Substitutions in a minibinder against a Sutterella Spx/MgsR family transcriptional regulator

The surface covered by the binder on this Spx/MgsR family transcriptional regulator from Sutterella was made of helices and their adjoining loops. It combined alanine, leucine and valine side chains with polar groups and a few charges. All structures and binding outcomes described here came from computational prediction, and none was measured in an assay.

Target sequence: MIDIYGIPNCGSVKKALQWARENGVDFVFHNFKTEAPSVELIDKWMDEIGAARLLNRSSQTWKSLDPSVRTAAAENPAAIKQLLATSPLLIKRPVIVWTDGQATCGVDEPEWNRRMETDK

Starting binder, 80 residues: GESKEEKLKKVEREIESYLDAMRIMVVFLFQQFKKKASKAPSSEEIEELMKEYEKSMEKNMKRPFKELEGLLEERKRLQQ

A model of the two together, with the target as the first chain:
């Protein structure tokens, strides 16, 4: 059983949910809007995925920041952690925690297929 | 292991990183307030947004302040 995190009306998250159903993968879905991830969980994801990769730079929330502030934040993991904990929409979605406890973020069906095959 | 001087340099770098992160957070929270305020024309709506901004500042700055306090205590200990 894997854990899928995100926002249910997000296109990327819908792709992950559909992929799991089509491939018969058991999952639990965690909705950021009803339960924001803890700072501890964000730390784990930053360690495993990388702060730069976990940060959703395509979001309007991120784009609305002054360019100098965006540059300073992107270079400072402590700042990224605080931003993600404050505004979960800045987290690149979906985050998937696999059966081995490892986390991935974003849409990557080839990687999802590979991890599903390794679990078998 | 690490010498006392090496530990002190690491703590000082971490303090600078947290101070900068706190500065970034203040700007971020104010930008969120400004974005909402640009869409709220009445004075009553602005006042409500200001109260939300104050609560958001208190909530979101609590943990980084606590972490910074811990680093300052560690620096003081290492300087003895």
């Amino acid at each position: 059983m894997i854990d899928i995190y995100g926002i249910p009306n997000c296109g990327s998250v819908k792709k992950a949910l559909q992929w799991a159903r089509e491939n018969g993968v058991d999952f639990v879905f965690h909705n950021f809007k009803t339960e924001a991830p803890s700072v501890e969980l964000i730390d784990k994801w930053m360690d495993e995925i990388g702060a730069a990769r976990l940060l959703n730079r395509s979001s309007q929330t991120w784009k609305s920041l002054d360019p100098s502030v965006r540059t300073a934040a992107a270079e400072n993991p402590a700042a990224i952690k605080q931003l993600l904990a404050t505004s979960p929409l800045l987290i690149k979605r979906p985050v998937i925690v696999w059966t081995d406890g490892q986390a991935t973020c974003g849409v990557d069906e080839p990687e999802w297929n590979r991890r599903m095959e390794t679990d078998k | 292991g690490e010498s006392k001087e090496e530990k002190l340099k690491k703590v000082e770098r971490e303090i600078e990183s947290y101070l900068d992160a706190m500065r970034i957070m203040v700007v971020f929270l104010f930008q969120q307030f400004k974005k909402k305020a640009s869409k709220a024309p009445s004075s009553e709506e602005i006042e409500e947004l200001m109260k939300e901004y104050e609560k958001s500042m208190e909530k979101n700055m609590k943990r980084p302040f606590k972490e910074l306090e811990g680093l300052l205590e560690e620096r003081k200990r290492l300087q003895q």

The first helix of the binder supplied most of the initial contacts, while the second lay against target V39, Q82 and T86. Each mutant was made from, and compared with, the best design up to that point, called the template. All substitutions were in the binder.

The first mutant carried F to L at position 28, where the phenylalanine, on the first helix, sat among target T61, L65, L83, T86, S87 and L90. It ranked far lower than the starting design. No reliable bound arrangement was predicted, so new contacts could not be assigned. Leucine, though hydrophobic, probably lacked the size and shape to fill this pocket.

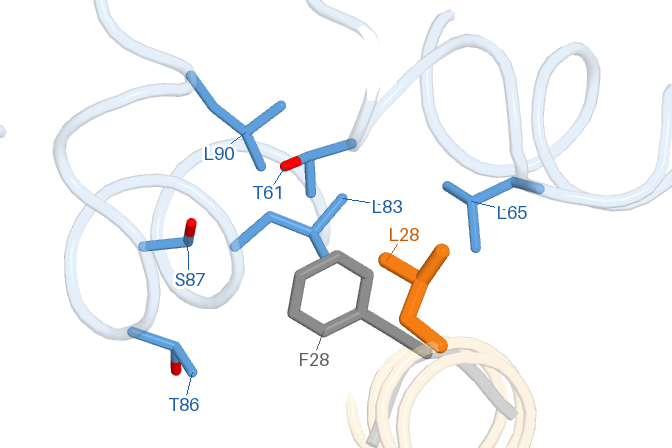
F to L at position 28, overlaid on the earlier design's pose, with the old side chain gray, the new one orange, and target T61, L65, L83, T86, S87 and L90 blue. In every panel, a dashed line is a polar contact in that particular model; the text follows the consensus of the predictions, so the two can differ.

P to A at position 64 replaced a second-helix proline that rested against target Q82. This mutant ranked higher and became the template. The alanine only grazed Q82, but binder Y18 and Q32 gained hydrogen bonds to target Q82 and S64, respectively. Binder L29 now met target T86, while binder M25 lost contact with L83 and T86. Proline cannot donate a backbone hydrogen bond, so its removal may have relaxed the helix and let the interface settle.

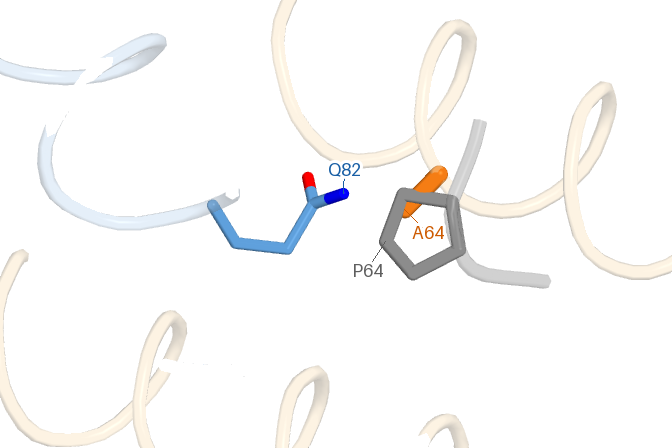
P to A at position 64, with target Q82.

Two second-helix substitutions came next, N to D at position 60 and E to I at position 67. The asparagine had packed against and hydrogen-bonded to target T86, and the glutamate had formed a salt bridge with target K81 and a hydrogen bond with Q82. By the score, the pair was far inferior. D60 kept only the hydrogen bond, and I67 merely brushed target V39 and Q82. Binder Y18 moved its hydrogen bond from Q82 to K81, and binder F28 and L29 lost contact with T86. The broken charge pair was a plausible cost, but this mutant could not separate the two effects.

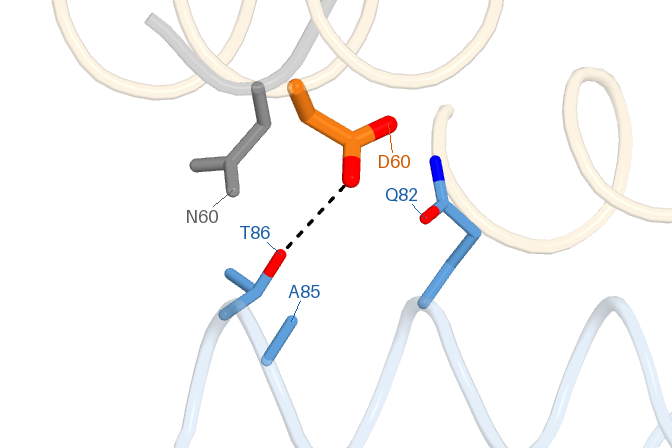
N to D at position 60, with target Q82, A85 and T86.

L to Y at position 71 altered a residue with no persistent target contact. The ranking was essentially unchanged, and the template was kept. Tyrosine did not engage the target either, which probably explained the indifference.

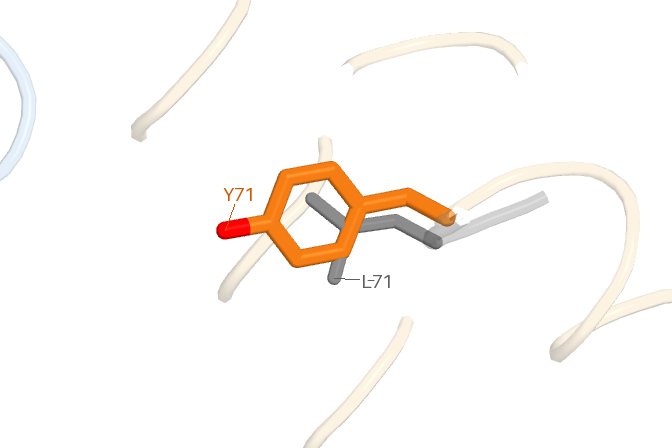
L to Y at position 71, with no target residue near enough to be drawn.

D to L at position 20 replaced a first-helix aspartate that lightly touched target N76. The mutant ranked lower. Leucine made the same marginal contact, so the contacts did not explain the decline, although a polar side chain may have been better suited beside the target's amide.

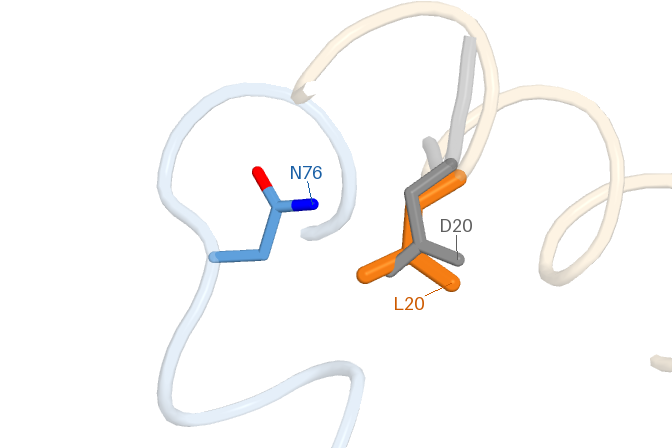
D to L at position 20, with target N76.

N to D at position 60 was then made alone, at the asparagine bonded to target T86. It was inferior by the score. Aspartate retained both the hydrogen bond and the packing. Elsewhere, binder R63 gained a hydrogen bond to the backbone of target Q82, while binder M25 and K35 lost their contacts with Q82 and S64, respectively. A negative charge may have been costly to shield from water here. The larger fall of the earlier pair suggested that isoleucine at position 67 had added its own penalty.

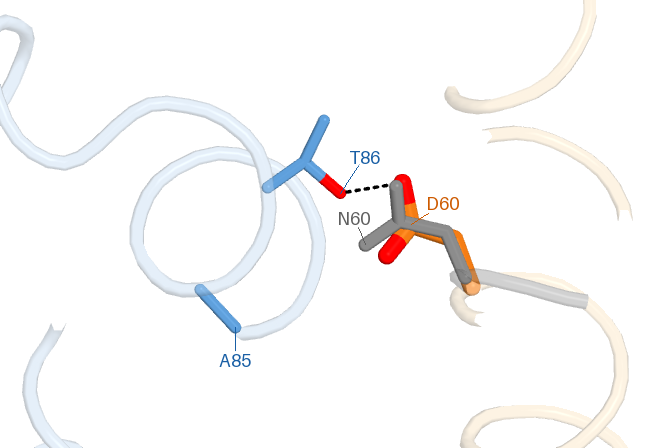
N to D at position 60, with target A85 and T86.

F to Y at position 28 added a hydroxyl to the ring lodged among target L65, L83, L90 and their polar neighbours. This design ranked lower than the template. Tyrosine preserved the ring's contacts and formed a hydrogen bond to target S87, but the bond from binder Q32 to target S64 disappeared. The new bond apparently did not repay the cost of accommodating a polar group in the pocket.

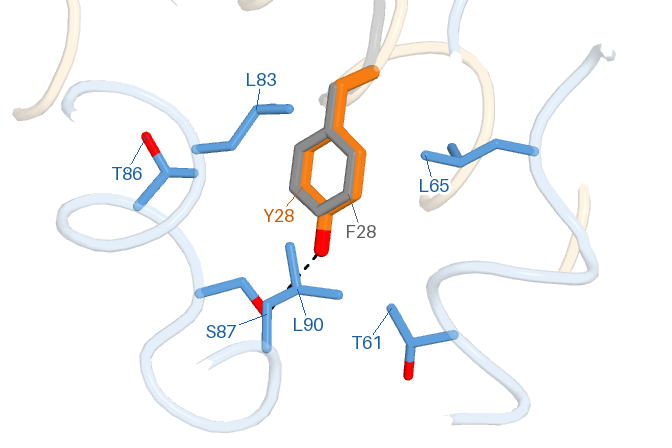
F to Y at position 28, with target T61, L65, L83, T86, S87 and L90.

Q to M at position 32 was combined with E to H at position 67. The glutamine had hydrogen-bonded to target S64, and the glutamate had engaged target K81 and Q82. The combination ranked much lower. M32 lay against target T61, H67 had no lasting partner, and binder M25 and R63 lost packing against target Q82 and V39, respectively. A new nonpolar contact seemed a poor exchange for the polar links, though neither substitution could be blamed individually.

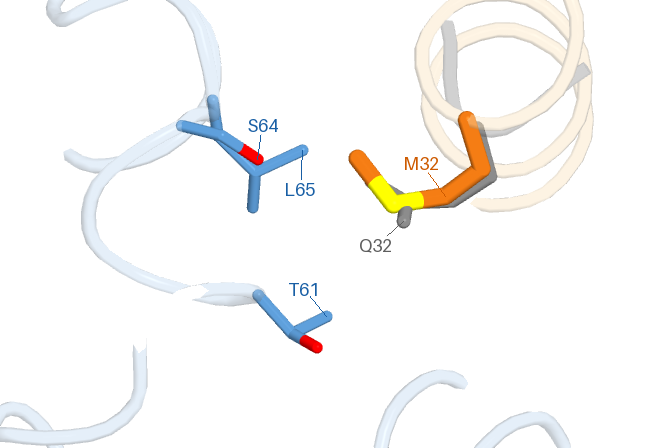
Q to M at position 32, with target T61, S64 and L65.

On the first helix, Y to L at position 18 was paired with K to R at position 35. The tyrosine had packed against and hydrogen-bonded to target Q82, and the lysine had leaned on target S64. This mutant was superior by the score, and both substitutions entered the template. L18 only skimmed target A78 and Q82, while R35 kept the S64 contact, so the contacts offered no clear explanation. Less crowding near Q82 or a more stable helix was possible, but the share of each substitution remained unknown.

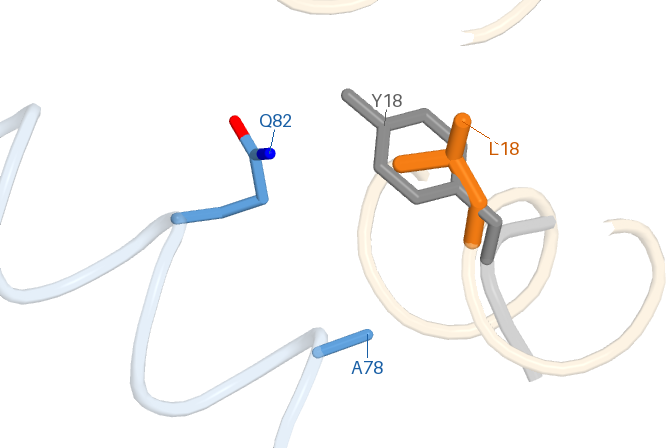
Y to L at position 18, with target A78 and Q82.

N to D at position 60 was repeated on this template, in which the asparagine still bonded to and packed against target T86. Again it ranked lower. Both interactions survived, which hinted that the chemistry of the side chain mattered beyond its contacts.

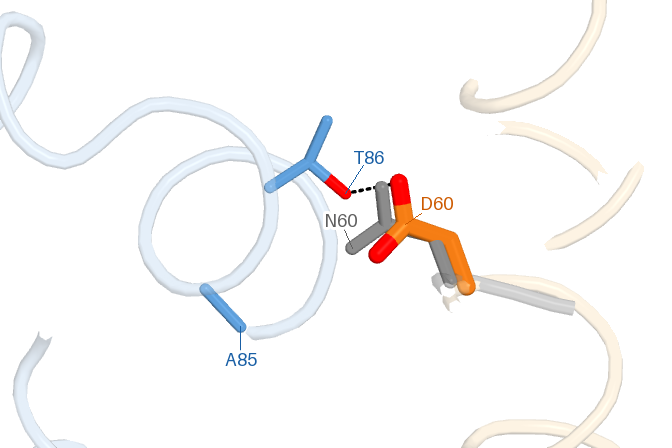
N to D at position 60, beside target A85 and T86.

N to Q at position 60 lengthened the same partner of target T86 by one methylene group while preserving its neutral amide. The score placed this mutant lower, although glutamine made the same kinds of contact with T86. Charge alone therefore could not account for the preference at this position, and the shorter reach of asparagine probably mattered too.

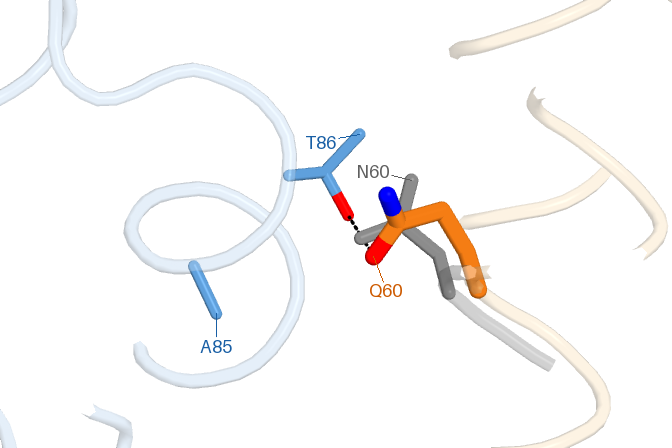
N to Q at position 60, with target A85 and T86.

V to A at position 27 trimmed a first-helix residue in glancing contact with target V69. The mutant ranked about level with the template and was not adopted. Alanine still grazed V69, suggesting that the extra bulk of valine contributed little. Binder Q32 lost its hydrogen bond to target S64 without evident cost.

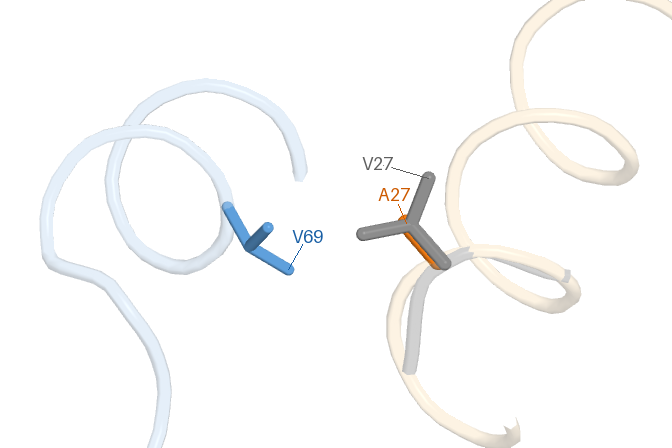
V to A at position 27, with target V69.

S to A at position 17 removed the hydroxyl from a serine whose backbone hydrogen-bonded to target N76. The result was neither superior nor inferior to any clear degree, and serine was retained. Alanine made the same backbone bond, so the hydroxyl appeared dispensable.

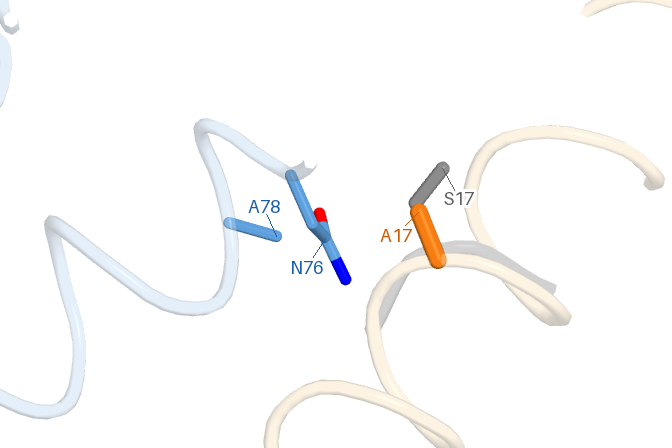
S to A at position 17, with target N76 and A78.

F to Y at position 28 and N to D at position 60 together altered the ring in the target pocket and the amide at target T86. This mutant was far inferior by the score. Both residues kept their contacts and Y28 bonded to target S87, but binder Q31 and Q32 lost hydrogen bonds to target D66 and S64, respectively. Each substitution had been unfavorable alone, and their costs appeared to accumulate.

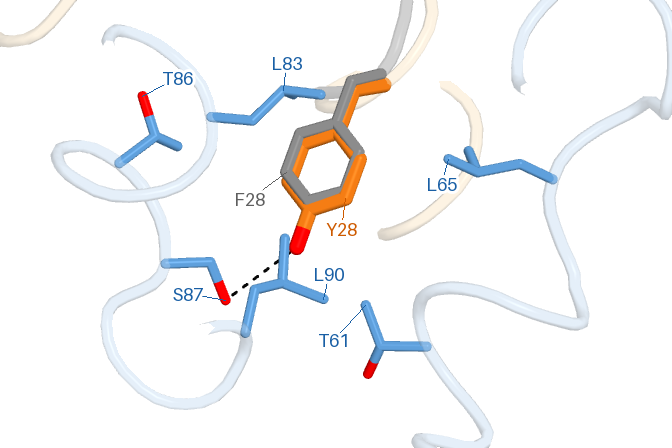
F to Y at position 28, among target T61, L65, L83, T86, S87 and L90.

D to L at position 20 was also joined with N to D at position 60. In this template, the original residues hydrogen-bonded to target N76 and T86, respectively. The design ranked far lower and could not be placed on the target with confidence. Two individually harmful changes had plausibly compounded, though there were no dependable contacts to show how.

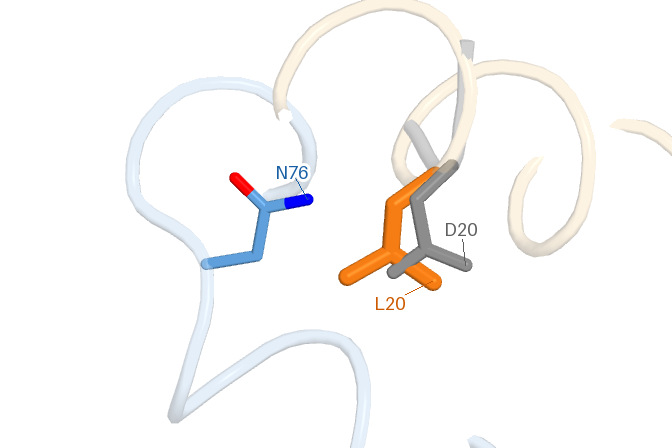
D to L at position 20, overlaid on the earlier design's pose, with target N76.

L to I at position 18 was accompanied by N to H at position 60. The leucine had lightly touched target A78 and Q82, and the asparagine had held target T86. A much lower ranking followed. I18 brushed only A78, and H60 kept the hydrogen bond to T86 without the packing. Binder L29 and R63 lost interactions with T86 and binder Q32 lost its bond to S64, although binder M25 gained contact with target L83. The bulkier histidine may have disturbed the region around T86, and the branched isoleucine may have suited the helix less, but neither was tested alone.

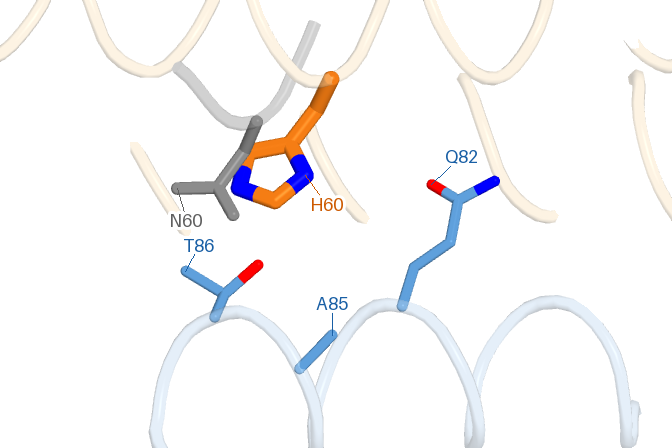
N to H at position 60, with target Q82, A85 and T86.

The best design overall carried P to A at position 64, Y to L at position 18 and K to R at position 35. It ranked far higher than the starting design, and its interface was predicted with confidence.

Final sequence: GESKEEKLKKVEREIESLLDAMRIMVVFLFQQFKRKASKAPSSEEIEELMKEYEKSMEKNMKRAFKELEGLLEERKRLQQ

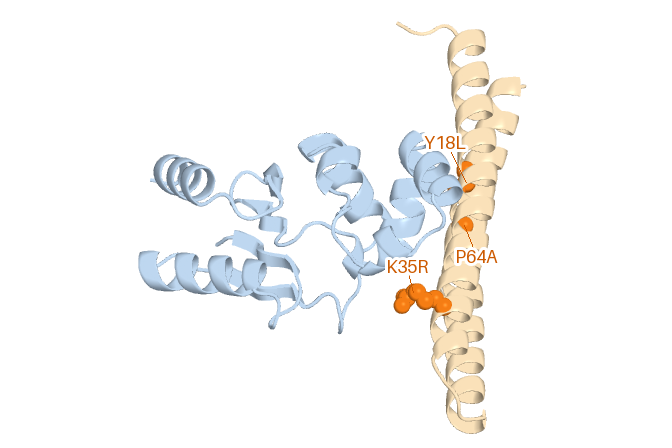
The final complex, with the target pale blue, the binder pale orange and the side chains that differ from the start shown as orange spheres.

The predictions favored a binder anchored by phenylalanine at position 28, in the pocket lined by target L65, L83 and L90. Nonpolar binder residues A21, I24, M25 and L29 covered the neighbouring alanine-rich surface and target Q82 and T86. Around this core, the preferred side chains were polar: asparagine at position 60 against target T86, aspartate at position 20 beside target N76 and, on evidence from paired substitutions only, glutamate at position 67 opposite target K81. Binder Q31, Q32 and R63 supplied further modelled hydrogen bonds. Alanine was favored over proline at position 64, and L18 and R35 were favored as a pair, whereas positions 17, 27 and 71 tolerated the substitutions tried. The predictions argued against leucine or tyrosine at position 28, an acidic or larger residue at position 60, and leucine at position 20, even where the original contacts appeared intact.